A minibinder series against a DUF1488 domain-containing protein

A tryptophan on a strand, in the company of two histidines and two valines, is the most distinctive residue of this site on a DUF1488 domain-containing protein from Burkholderiaceae. All structures and outcomes here are computed, with each verdict resting on the score of a predicted interface rather than on an experiment.

Target sequence: MDYELTPGKAPVLVSGDVHFWLTIDGRVQHYVVSHEALEDHFGDTHGAAGDGIAAFNRGRDAICRVAAAKLGSASVMDSGEFIVVGTFDL

Starting binder: PTKEELISELGSIYLLAYNEADEEEQREFLQYVGRGELPPMDPSLRRIVDRAVERIMRVSGGERPDLREVGRAFLAKLRAQEAAASGARAAANQ

The two are predicted to dock like this:
């Protein structure tokens, strides 16, 4: 399974959560990583996410790997809604 | 949260909707934004927009947000998205 952050669709911070897009085997899938997951795993040196986009970028490889793996178990069937990456996925 | 922060968040929701759209839909999206109108989007995203509008109204005495102001916030974020993409390509060539 080949995946990458979808070119031209920058991650978007909304209410502390980061929305992002992966291209997986030529298909684009929408994800969100929760602010709790960002703070718990990729916070800055003070232990806080602070800037969610910065935290996302610190954890990008791990977040994207986990997100791509979740497609197979997917809530994608939930009407094209985004797949959630939570703190326990990381 | 301040009104300014909530307007910025609604601009981010616009970018989220823009990123979900294909090229033709993106062009249409920009036309609506340029006219100060609410761009077309999927119902699930529209619900998120409606909730964000409601939050703005709560801190603004019931006044609906100025969609031209929201559009400007969105366009600033879109330009930052495009600049980041260009910067990444430039760095890779170094």
């Amino acid at each position: 399974m080949d995946y990458e952050l979808t070119p031209g669709k920058a991650p978007v911070l909304v209410s502390g959560d980061v929305h992002f897009w992966l291209t997986i085997d030529g298909r684009v899938q929408h994800y969100v990583v929760s602010h709790e997951a960002l703070e718990d795993h990729f916070g800055d040196t003070h232990g806080a996410a602070g800037d969610g986009i910065a935290a996302f970028n610190r954890g990008r490889d791990a977040i994207c790997r986990v997100a791509a793996a979740k497609l197979g178990s997917a809530s994608v069937m939930d009407s094209g809604e985004f797949i959630v990456v939570g703190t326990f996925d990381l | 949260p301040t009104k300014e922060e909530l307007i910025s968040e609604l601009g981010s929701i616009y970018l989220l909707a823009y990123n979900e759209a294909d090229e033709e839909e993106q062009r249409e999206f920009l036309q609506y934004v340029g006219r100060g109108e609410l761009p077309p989007m999927d119902p699930s995203l529209r619900r998120i927009v409606d909730r964000a509008v409601e939050r703005i109204m709560r801190v603004s005495g019931g006044e609906r947000p100025d969609l031209r102001e929201v559009g400007r916030a969105f366009l600033a974020k879109l330009r930052a998205q495009e600049a980041a993409a260009s910067g990444a390509r430039a760095a890779a060539n170094q």

At the outset, the binder's first helix lies across the target's W21 and nearby residues, while its fourth helix reaches the target loop from G8 to A10. Each design is made from the best so far, the incumbent, and compared with it.

1. E9D shortens a helix 1 glutamate that rests against the target's S15 and hydrogen-bonds to it. The replacement is predicted to be harmful. The design has no reliable pose, but one plausible reading is that aspartate, a carbon shorter, struggles to reach the serine.

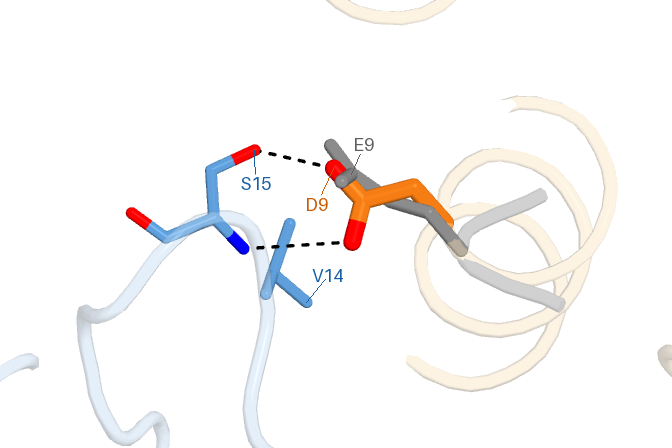
E9D beside target V14 and S15, with the old side chain in gray, the new in orange and target residues in blue. Each close-up shows one of several predicted models, with close polar atoms joined by dashes; a bond that most other predictions lack is treated as absent in the text.

2. L16F puts an aromatic ring in place of the helix 1 leucine lying against the target's H19, W21 and H30. This is predicted to diminish binding greatly. The binder cannot be placed with confidence; probably a phenyl ring is too bulky to fit against those three rings.

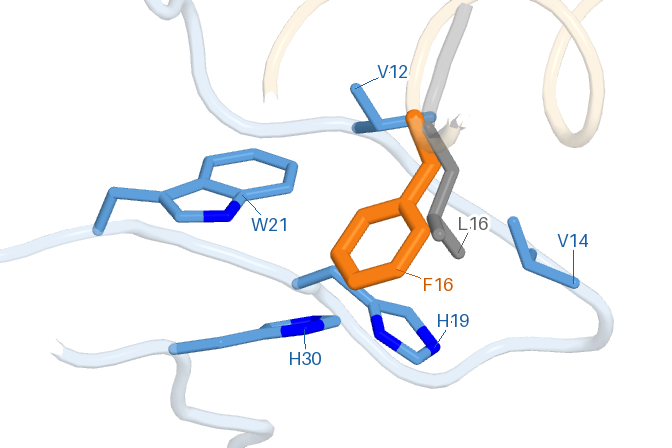
L16F, overlaid on the earlier design's pose, with target V12, V14, H19, W21 and H30.

3. Q81A trims the helix 4 glutamine that contacts the target's G8, K9 and A10 and hydrogen-bonds to the backbone of G8 and A10. The change is predicted to be harmless, scoring about level, and the incumbent stays. Alanine only grazes A10, so the glutamine's bonds seem to bring little net benefit.

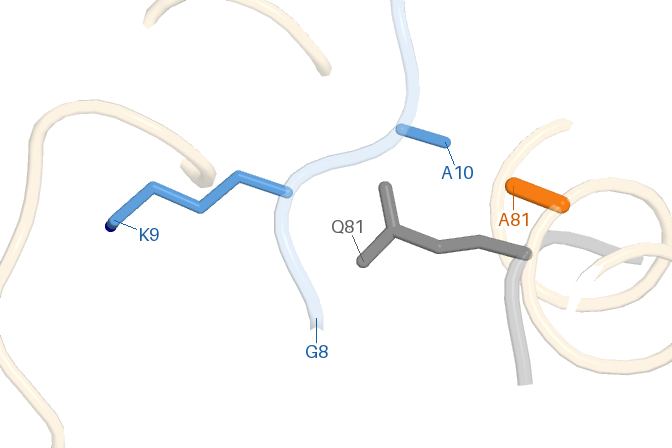
Q81A next to target G8, K9 and A10.

4. Q81E turns the same glutamine, with its bonds to the target loop's backbone, into an acid. The design is inferior by the score and has no dependable pose. Since alanine is tolerated, the likely trouble is a negative charge close to backbone carbonyls.

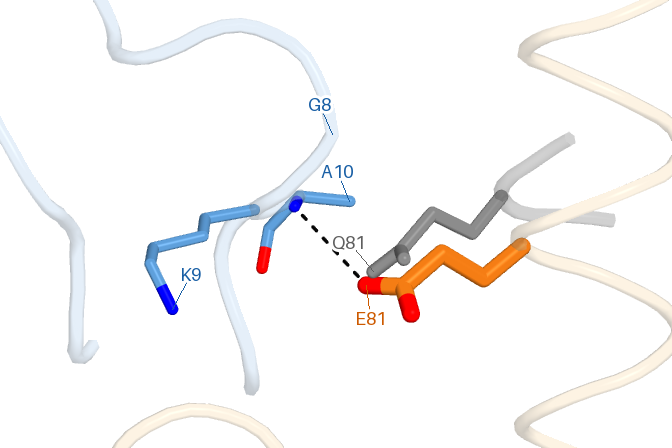
Q81E with target G8, K9 and A10.

5. L15A cuts back the helix 1 leucine that covers the target's V12. Predicted binding is sharply diminished. No convincing arrangement emerges, which suggests that this hydrophobic contact is an anchor and that a methyl group is too small to supply it.

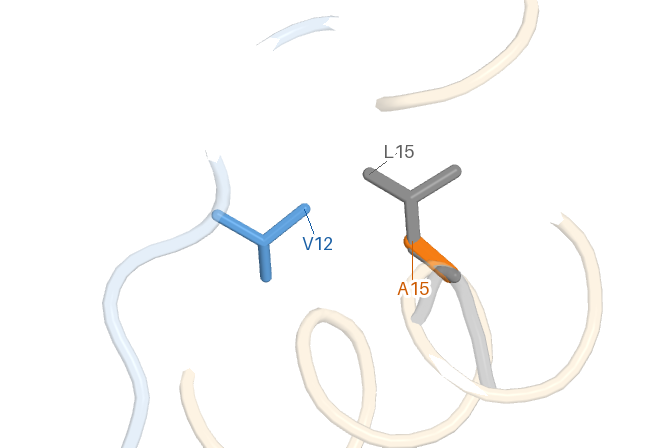
L15A opposite target V12.

6. E20S puts serine in place of a helix 1 glutamate that hydrogen-bonds to the target's W21 and H30 and leans on H30. It is superior by the score and becomes the incumbent. The serine only brushes those rings, while binder E9 gains a hydrogen bond to the backbone of target S15. A small neutral residue may let the helix settle without the cost of partly burying a charge.

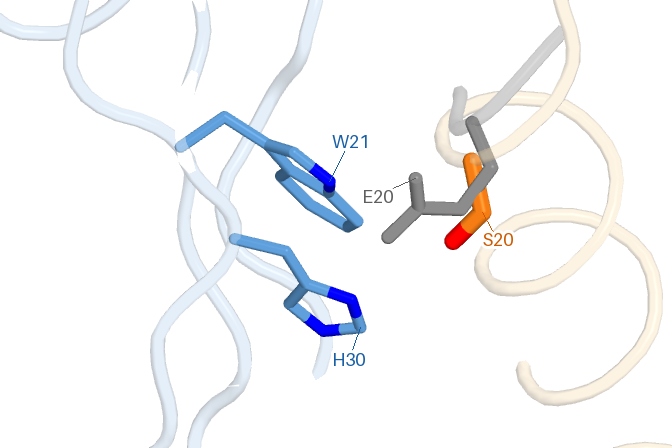
E20S beside target W21 and H30.

7. N19D places a charge on a helix 1 asparagine that contacts the target's K9 and W21, with a backbone hydrogen bond to K9 and a bond to the backbone of A10. It is predicted to be very harmful, and the pose is uncertain. Aspartate has nearly the same shape, so the added charge or the missing amide donor is probably responsible.

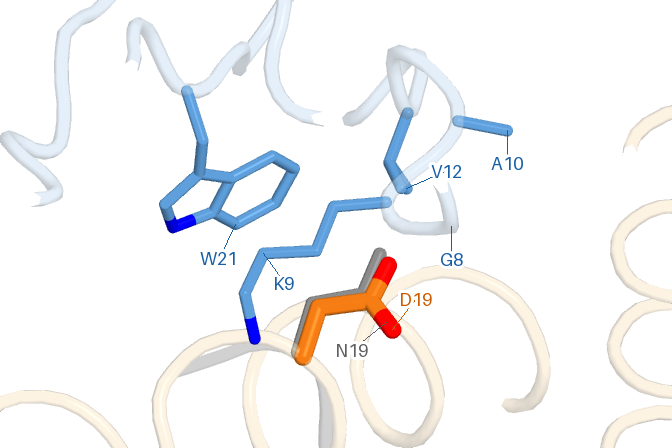
N19D, overlaid on the earlier design's pose, with target G8, K9, A10, V12 and W21.

8. N19M exchanges that asparagine, set among target K9, A10 and W21, for a flexible nonpolar chain. The result is inferior by the score. Methionine keeps the K9 and W21 contacts and adds target V12, but lacks the bond to A10. Elsewhere some contacts form, while binder I13 and Q81 leave target V14 and G8, respectively. Extra hydrophobic surface apparently cannot replace the amide's fit.

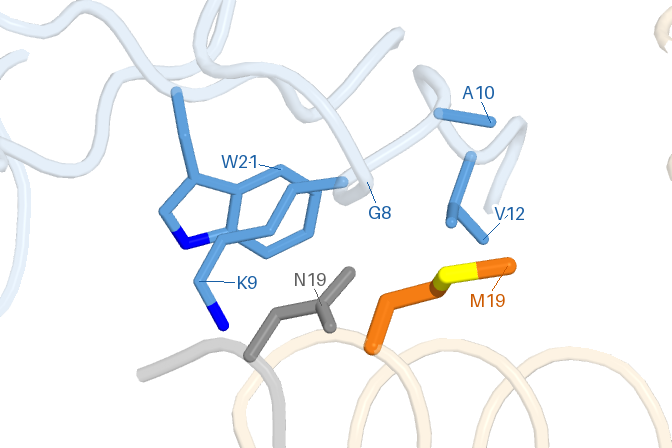
N19M among target G8, K9, A10, V12 and W21.

9. N19W brings the largest side chain to the asparagine's place by target K9, A10 and W21. It is predicted to diminish binding. The indole spreads over target G8, K9, A10, V12 and W21, yet makes no hydrogen bond to A10, and among other shifts binder I13 again loses target V14. Its bulk may nudge the helix out of position.

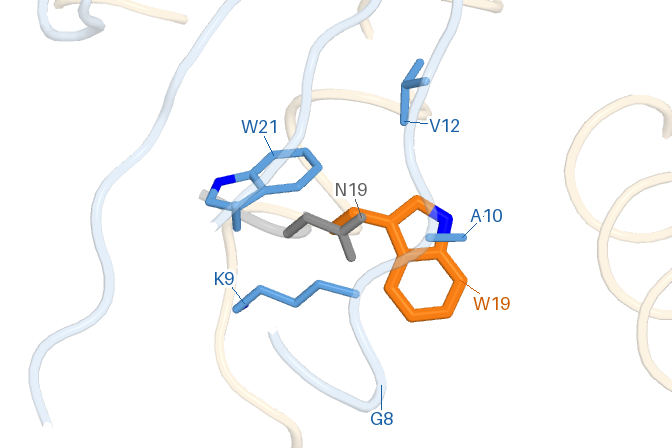
N19W with target G8, K9, A10, V12 and W21.

10. Q81S substitutes a short hydroxyl side chain for the glutamine bonded to the backbone of target G8 and A10. The replacement is predicted to be harmful. Serine makes only glancing contact with those two residues. The contacts do not explain why it fares worse than alanine, though the incumbent now carries E20S.

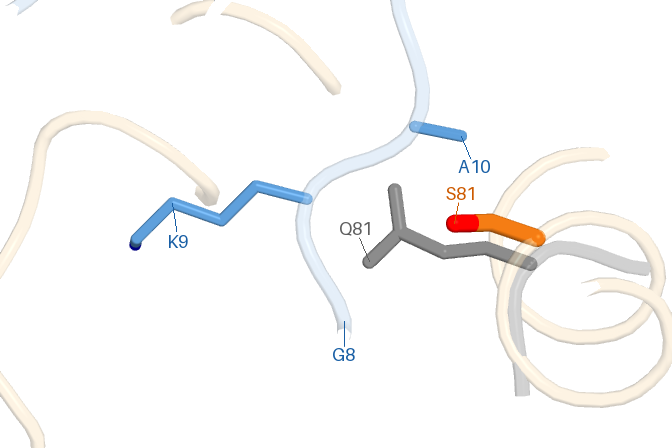
Q81S near target G8, K9 and A10.

11. D42S removes the charge from a binder loop residue that just skims the target's G80. The design is far superior by the score and takes over as incumbent. Serine itself hardly meets target E81, but binder L16 gains target V12 and V14, and binder E9 gains V14 while losing its bond to the target S15 backbone. Binder Q81 also leaves target A10. Relief of repulsion between the aspartate and target E81 is a likely cause of the gain.

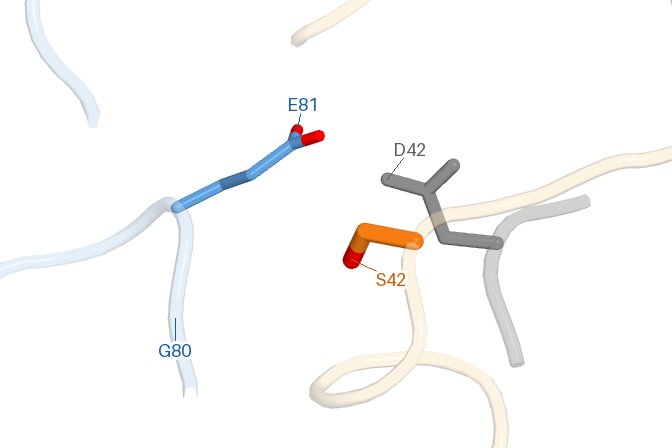
D42S beside target G80 and E81.

12. L16N gives a polar amide to the position where leucine now touches target V12, V14, H19 and W21. It is predicted to be strongly harmful. No trustworthy pose results; presumably the amide is poorly repaid for shedding water against this largely nonpolar patch.

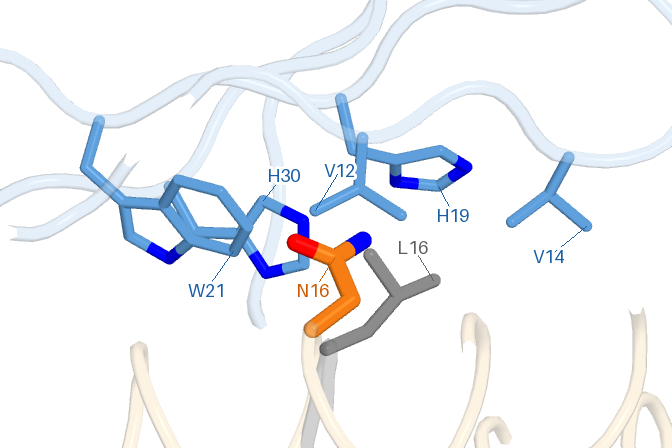
L16N, overlaid on the earlier design's pose, with target V12, V14, H19, W21 and H30.

13. L45D swaps a helix 3 leucine resting on the target's F82 for an acid. By the score, this design is far inferior. Aspartate finds no lasting partner, and binder E9 and L16 lose their new valine contacts. The replacement probably costs twice, uncovering a phenyl ring and bringing negative charge back near target E81.

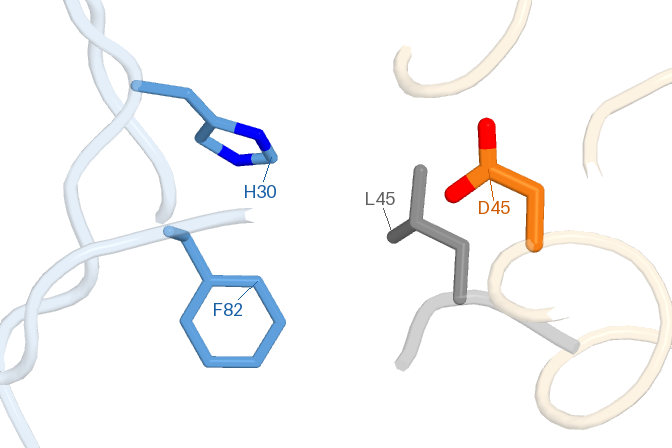
L45D with target H30 and F82.

14. A21L enlarges a binder loop alanine, just past helix 1, that has no consistent contact with the target. It is predicted to diminish binding severely. Leucine makes no such contact either. Binder S42 gains a hydrogen bond to target E81, but binder E9 and L45 lose target V14 and F82, respectively. Direct contacts offer no explanation; perhaps the added bulk alters how the helices sit together.

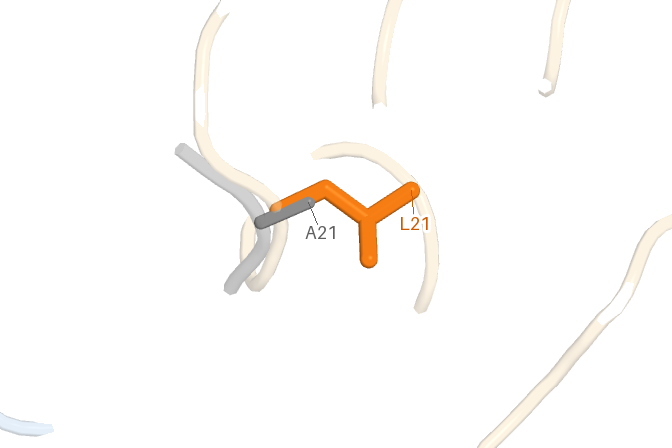
A21L, with no target residue near enough to be drawn.

15. L16A reduces the leucine spanning target V12, V14, H19 and W21 to a methyl group. This is predicted to boost binding, and the design becomes the incumbent. Alanine keeps H19 and W21. Binder E9 loses target V14, but binder S20 and L45 now lie against target H30, and binder S44 makes a backbone hydrogen bond to target E81. Taken with phenylalanine and asparagine, this suggests that a small nonpolar residue allows a closer approach.

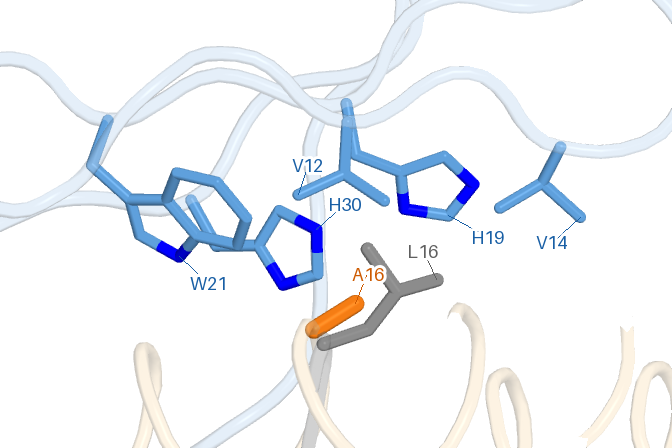
L16A facing target V12, V14, H19, W21 and H30.

16. S20V puts a branched nonpolar group in place of the serine, which by now hydrogen-bonds to target W21 and H30 and rests on H30. The replacement is predicted to be very harmful and is not kept. Valine still touches H30 but forms neither bond, and binder A16 loses target H19. The position appears to need both small size and a hydrogen-bonding group.

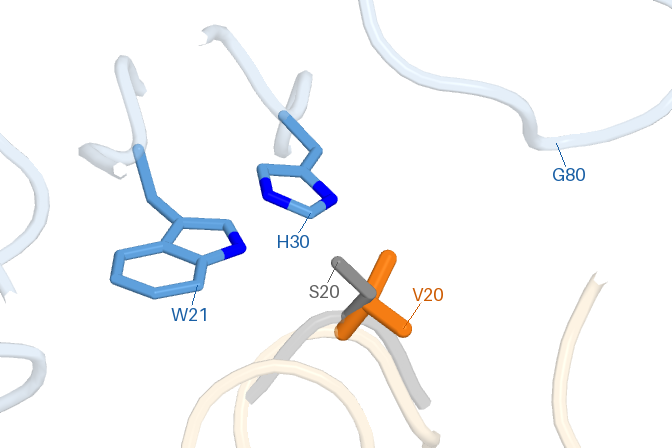
S20V near target W21, H30 and G80.

The best design overall is design 15, which carries E20S/D42S/L16A. It is far superior to the start by the score, and its interface is predicted with confidence.

Final binder: PTKEELISELGSIYLAAYNSADEEEQREFLQYVGRGELPPMSPSLRRIVDRAVERIMRVSGGERPDLREVGRAFLAKLRAQEAAASGARAAANQ

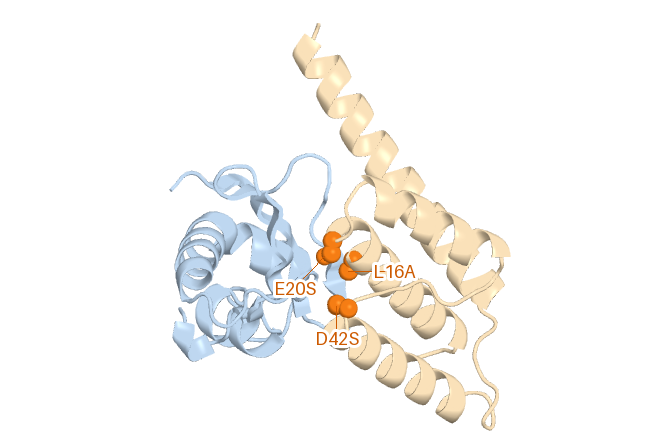
The whole final complex, with the target in pale blue, the binder in pale orange and the side chains that differ from the start as orange spheres.

The predictions favor a binder whose first helix presents compact side chains to the target's H19, W21 and H30. Position 16 does best with alanine, and poorly with an aromatic ring or an amide. Position 20 prefers serine to glutamate or valine. At position 19, between target K9 and W21, asparagine outranks both an acid and larger hydrophobic residues. Around this core, binder L15 and I13 cover target V12 and V14, and position 9 favors glutamate's full reach to target S15.

On the side of target G80, E81 and F82, the predictions favor a neutral serine at binder position 42 and leucine at 45, with aspartate avoided at both. Binder S44 and I48 also meet F82, and binder R55 hydrogen-bonds to target S15, although these three, like I13, are untested by replacement. At the margins, binder position 21 is best left small, and binder position 81 accepts glutamine or alanine more readily than glutamate or serine.